Q: The target is a hemerythrin-like domain-containing protein from Gammaproteobacteria.

Target sequence: MSQLIQDFKSEHLQISDLLLQAREVGVGNQQGRDLILSAKKMLLAHLNKEDQYLYPVLREAAENDESLKSTLTDYALDMDKISYDVMAFFSLYETGENTTEHFQQDCNNIIKALSKRITKEEAVLYKTYDKIKGA

Starting binder: MSRSELIRRIAEHAPRRFFARRTLEELARERPGEFRRFLEDLLRMLREEAPKFKPDQSFVVRVKAGEGALTFYQTREQAEEVIRDLERYLA

A: All structures and binding changes here are computed predictions, not experimental observations.

Q: The first round tries R17P. Does it weaken the interaction with the target?

A: No, the predicted interaction is essentially unaffected. The binder's Arg17, in its second helix, makes a backbone hydrogen bond to the target's Asn48, whereas proline only grazes Asn48 and Asp51. Binder Arg16 loses its salt bridge to Asp51, but the backbones of Phe18 and Phe19 gain hydrogen bonds to that aspartate, which may compensate. The starting design remains the template, the best so far and the base for each mutation.

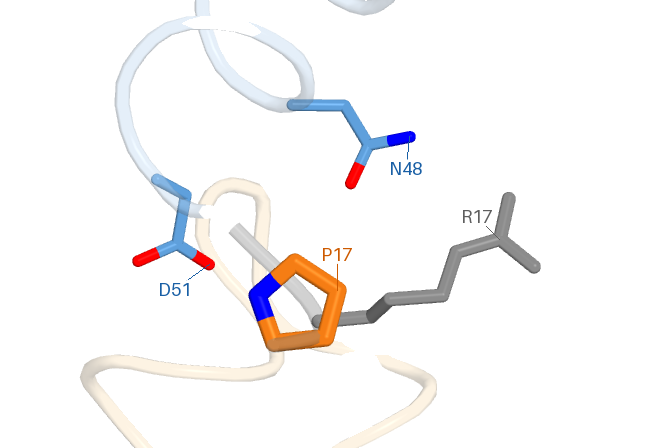
R17P beside target Asn48 and Asp51, with the old side chain gray, the new one orange and target residues blue. In every panel, a dashed line is a polar contact in that particular model; only those that persist from model to model count as bonds in the text.

Q: R22L: good idea or bad idea for binding?

A: Bad idea; predicted binding drops. Binder Arg22, in the same helix, lies against the target's Arg59 despite their like charges. Leucine removes the repulsion but hardly reaches Arg59, so the contact may be worth more than the repulsion costs.

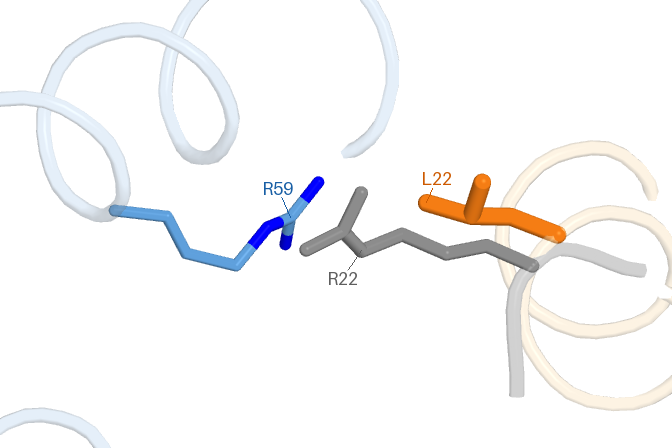
R22L with target Arg59.

Q: Does the R16M variant enhance binding?

A: Yes, it enhances modelled binding and becomes the template. Binder Arg16, in a loop, contacts the target's Leu47, Asp51 and Met79, forming a salt bridge with Asp51. Methionine keeps only Met79, a natural hydrophobic partner. The backbones of binder Arg17 and Phe18 now hydrogen-bond to Asp51, and Phe19 meets target Ala76, while backbone bonds to Asn48 disappear. Giving up the salt bridge seems to let this segment settle differently around Asp51.

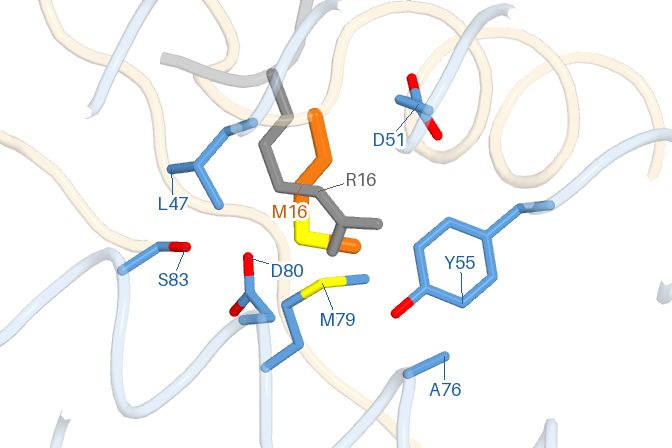
R16M among target Leu47, Asp51, Tyr55 and Met79.

Q: Claim: the F19L variant and the template bind about equally. True or false?

A: False; the variant is predicted to bind far worse. Binder Phe19, in the second helix, rests on the target's Ala76. Leucine keeps the backbone hydrogen bond to Asp51 but loses Ala76, suggesting that the ring's reach and flat face matter.

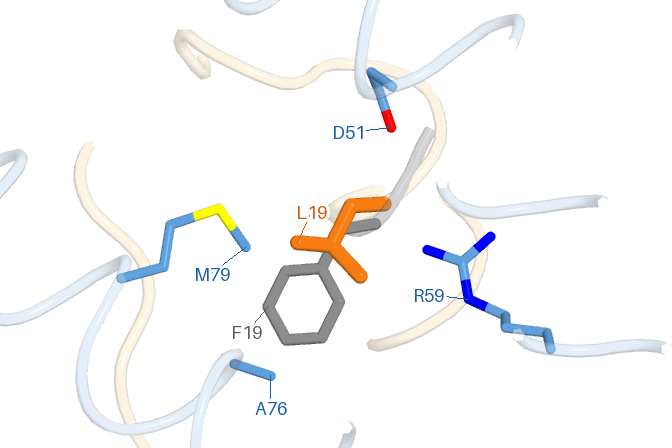
F19L near target Asp51, Arg59, Ala76 and Met79.

Q: Does D56E weaken the interaction?

A: No, the computed interaction is about the same, and the template stays. Neither aspartate nor glutamate at this binder loop position makes a lasting contact with the target, and the charge is unchanged.

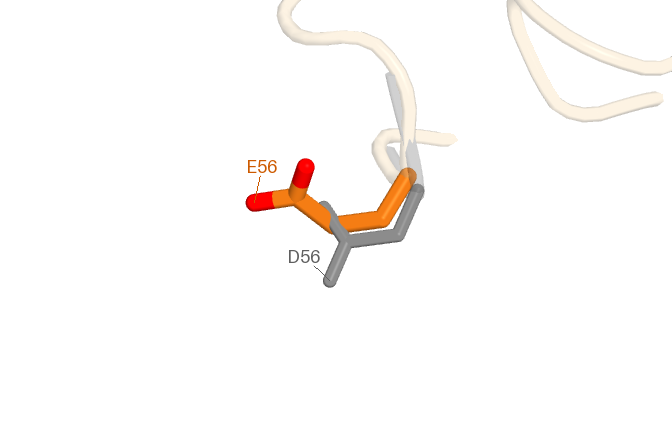
D56E, with no target residue close enough to draw.

Q: Is R22W a good or a bad idea for binding?

A: Bad idea; predicted binding falls sharply. Tryptophan removes the like-charge pairing and lies against the target's Arg59. Elsewhere, though, binder Lys54 loses its salt bridge to target Glu97, and binder Ser58 its backbone hydrogen bond to Ser91. The bulky ring may shift the binder. As with leucine, removing this arginine's charge brings no net benefit.

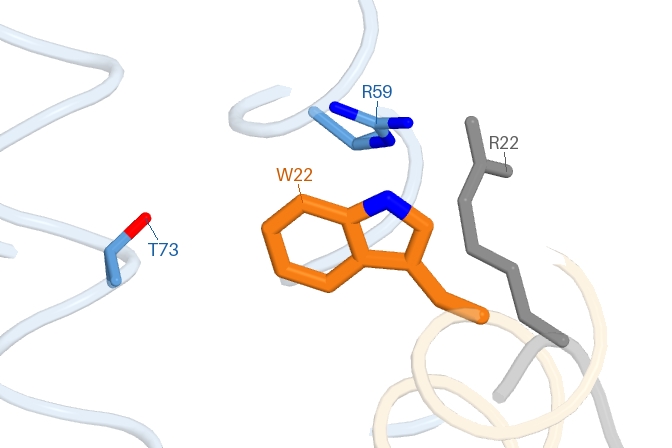
R22W with target Arg59 and Thr73.

Q: Does V60Y improve binding?

A: No, it greatly reduces predicted binding. Binder Val60, on the first strand, nestles against Tyr84, Met87 and Ala88 of a target helix. With tyrosine, the complex cannot be modelled reliably, so its contacts are unknown. A plausible reading is that the large ring overfills a spot suited to a compact hydrophobic group.

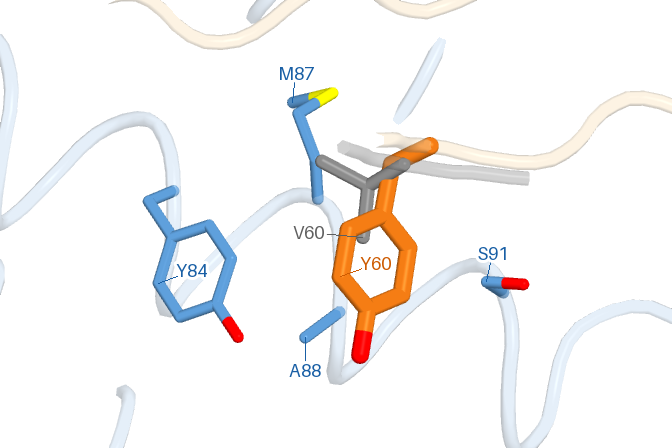
V60Y near target Tyr84, Met87, Ala88 and Ser91.

Q: True or false: the Y73S variant binds about as well as the template.

A: False; its predicted binding is worse. Binder Tyr73, on the second strand, hydrogen-bonds to the target's Lys40 and Glu94 and leans on Lys40 and Met87. Serine only brushes Met87. It also has a hydroxyl, but is probably too short to deliver it to those polar partners.

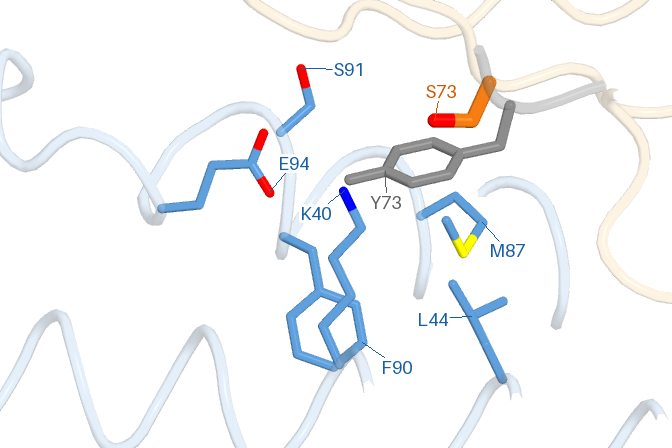
Y73S with target Lys40, Leu44, Met87 and Glu94.

Q: Does M16Y weaken the interaction?

A: Yes, the modelled interaction is much weaker. Binder Met16 touches the target's Met79; tyrosine keeps that, adds Leu47 and Asp51, and hydrogen-bonds to Glu50. Binder Arg62 loses contact with target Lys81. The local gains do not explain the result, though a rigid ring might seat the loop less well.

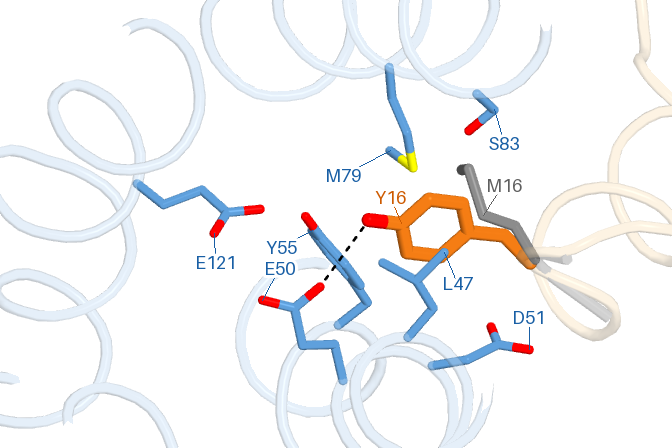
M16Y among target Leu47, Glu50, Asp51 and Met79.

Q: F18Y: good idea or bad idea?

A: Bad idea; affinity is predicted to drop. Binder Phe18, in the second helix, lies against the target's Asp51 and Gln52. Tyrosine retains Asp51, including the backbone hydrogen bond, but loses Gln52. Its hydroxyl finds no partner on the target, so it may add a polar group without any return.

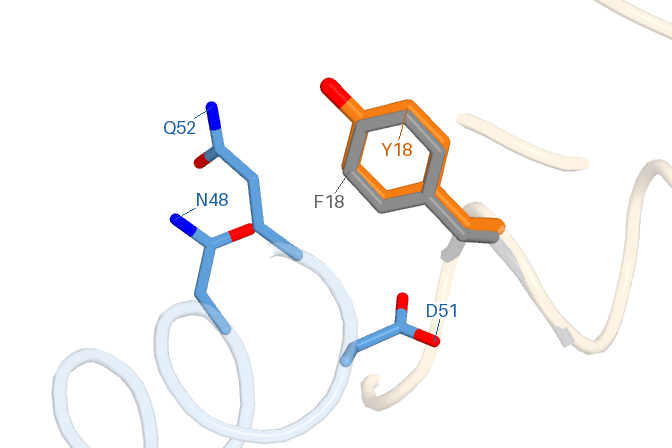
F18Y beside target Asn48, Asp51 and Gln52.

Q: Does the V61T variant enhance binding?

A: Yes, predicted binding improves, and the template now carries R16M/V61T. Threonine is similar to valine in shape but more polar. At this position on the binder's first strand, both have only marginal contact with the target's Tyr84, and binder Ser58 loses its backbone hydrogen bond to Ser91. The contacts do not account for the gain.

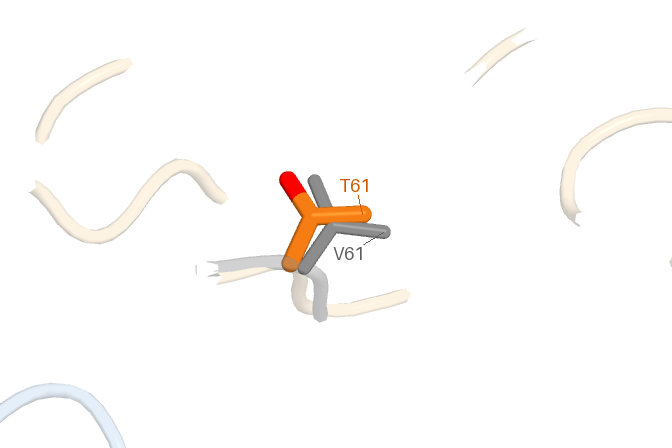
V61T, with no target residue near enough to draw.

Q: Claim: the Y73T variant and the template bind about equally. True or false?

A: False; the variant is computed to bind far worse. In this template, binder Tyr73 hydrogen-bonds to the target's Lys40 and sits against Lys40, Leu44 and Met87. Threonine keeps only Met87, and binder Phe18 also slips off target Tyr55 and Pro56. Together with the serine result, this suggests that a small hydroxyl-bearing residue cannot replace the ring's reach.

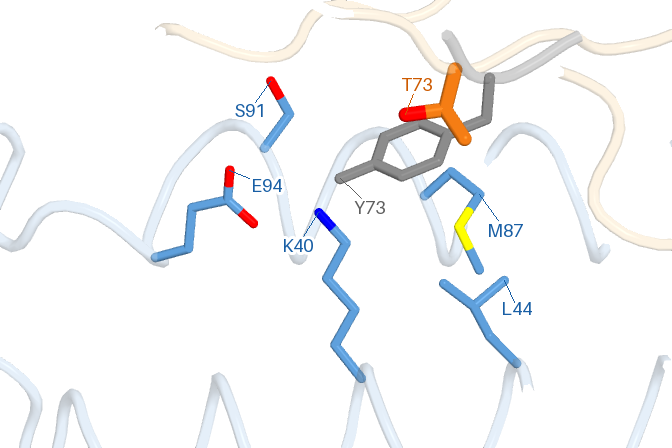
Y73T near target Lys40, Leu44, Met87 and Glu94.

Q: Does F59S loosen the binder's hold on the target?

A: Yes, it weakens the predicted interaction. Binder Phe59, on the first strand, only skims the target's Ser91, and serine does the same. The contacts offer no explanation, although the ring might support the binder's own fold.

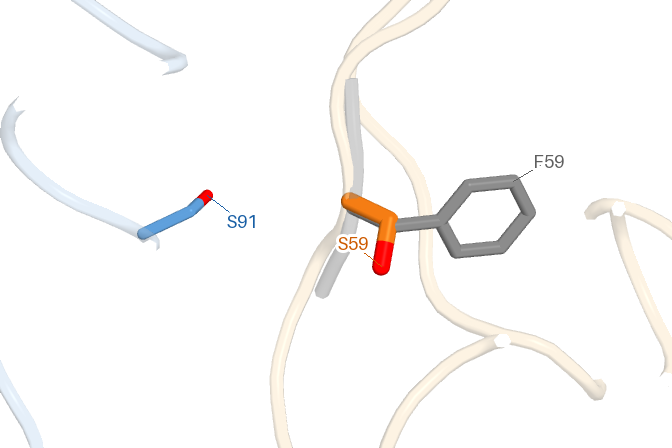
F59S with target Ser91.

Q: F18I: good or bad for binding?

A: Bad; modelled binding drops. Binder Phe18 now spreads across the target's Tyr55, Pro56 and Arg59. Isoleucine keeps the backbone hydrogen bond to Asp51 but lies against Asp51 and Gln52 instead, and binder Glu26 loses its salt bridge to Arg59. With tyrosine also unfavorable, the site appears to prefer a plain aromatic ring.

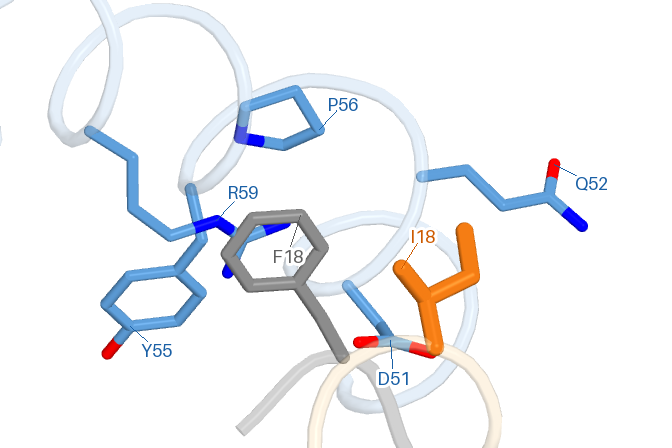
F18I among target Asp51, Gln52, Tyr55, Pro56 and Arg59.

Q: Does Q57L enhance binding?

A: No, it strongly reduces predicted binding. Binder Gln57, in a loop, scarcely meets the target's Thr95, and leucine comes no further into contact. Farther away, binder Pro15 loses target Ser83, and Phe18 loses Tyr55 and Pro56. The effect may be indirect, since the local contacts do not explain it.

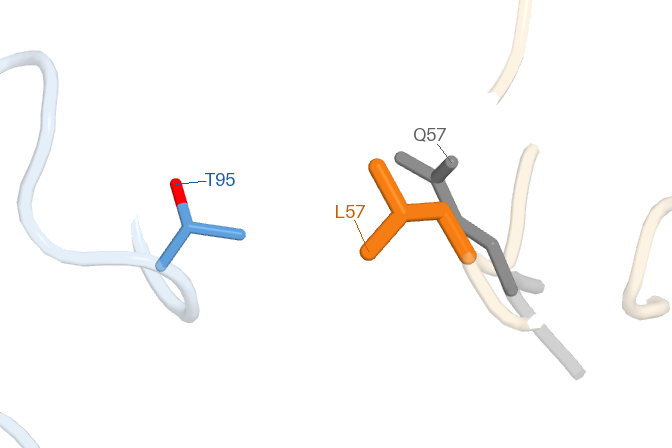
Q57L beside target Thr95.

Q: True or false: the S58T variant and the template bind about equally.

A: False; the variant's predicted binding is far worse. Binder Ser58, on the first strand, lightly touches the target's Ser91, while threonine makes a hydrogen bond to Glu94. However, binder Phe18 and Phe19 both lose target Tyr55, and Pro15 loses Ser83. The branched side chain may tilt the binder, costing more than the new bond returns.

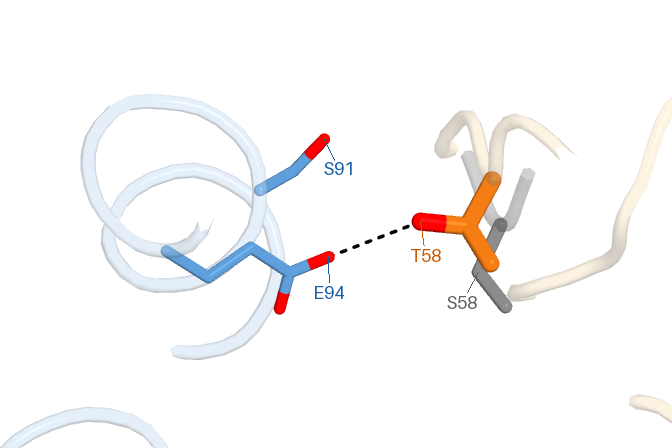
S58T with target Ser91 and Glu94.

Q: Does F19Y weaken the interaction?

A: Yes, the computed interaction weakens greatly. Binder Phe19 contacts the target's Tyr55 and Ala76. Tyrosine keeps Ala76 and makes a backbone hydrogen bond to Asp51, but loses Tyr55. Binder Phe18 also leaves Tyr55, and Met16 leaves target Met79. The site seems closely fitted to phenylalanine, with leucine too short and tyrosine too long or too polar.

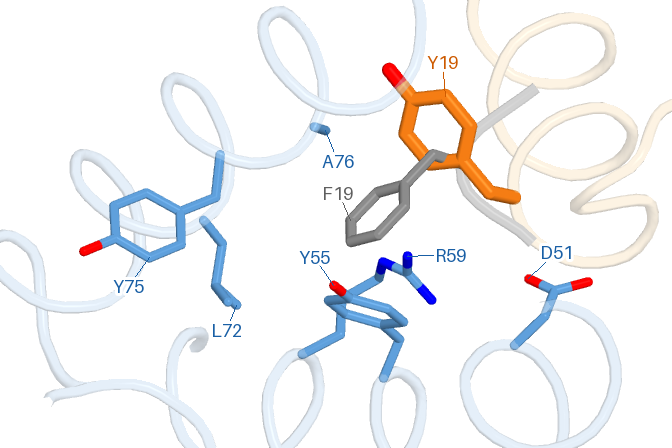
F19Y near target Asp51, Tyr55, Leu72 and Ala76.

Q: M16V: good idea or bad idea for binding?

A: Bad idea; predicted binding drops steeply. Binder Met16 spans the target's Tyr55 and Met79, whereas valine reaches only Met79. Binder Phe18 also loses target Pro56, and Glu26 its salt bridge to Arg59. Since methionine outperforms arginine, tyrosine and valine, the position probably suits a long, flexible, uncharged side chain.

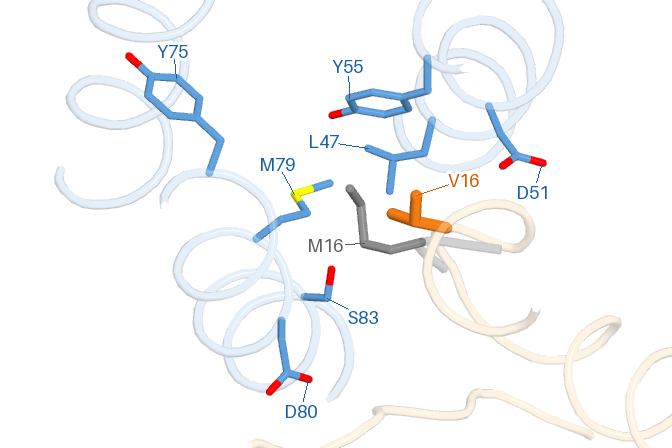
M16V among target Leu47, Asp51, Tyr55 and Met79.

Q: Which design is best overall?

A: The R16M/V61T design, which has a confidently modelled interface and is predicted to bind far better than the start.

Final binder: MSRSELIRRIAEHAPMRFFARRTLEELARERPGEFRRFLEDLLRMLREEAPKFKPDQSFVTRVKAGEGALTFYQTREQAEEVIRDLERYLA

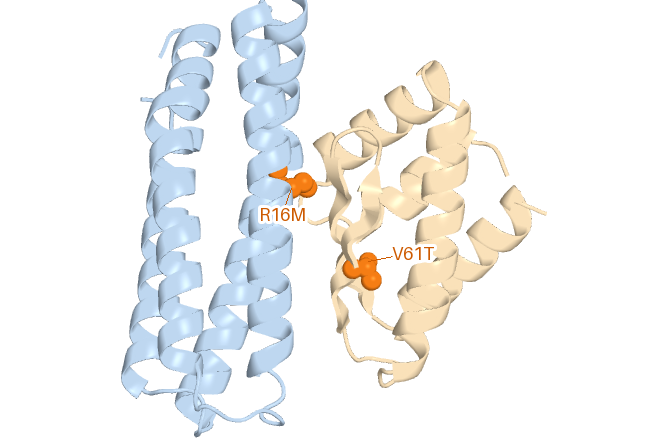
The final complex, with the target pale blue, the binder pale orange and the side chains that differ from the start as orange spheres.

Q: What does this target want from a binder?

A: The predictions favor a binder that covers two neighboring patches on the target's helices. The first, around Tyr55, Pro56, Ala76 and Met79, takes a flexible methionine at binder position 16 and phenylalanines at 18 and 19, while the backbones of 17 and 18 hydrogen-bond to target Asp51. At its edge, target Arg59 forms a salt bridge with binder Glu26 and contacts Arg22, which fares better than leucine or tryptophan despite its charge.

The second patch meets the binder's strands. The predictions favor compact Val60 against target Tyr84, Met87 and Ala88, and Tyr73 reaching target Lys40, Leu44 and Met87. Binder Arg62 and Thr71 also lie against Tyr84 and engage target Asp80, by a salt bridge and hydrogen bonds respectively, though neither is varied here. Threonine is preferred to valine at binder position 61, for unclear reasons.

The predictions disfavor tyrosine at binder positions 16, 18, 19 and 60, and smaller side chains at 16, 18, 19 and 73. They also favor keeping binder Gln57, Ser58 and Phe59, although these have little contact with the target. An added hydrogen bond or a removed repulsion does not ensure better predicted binding, particularly when contacts are lost elsewhere.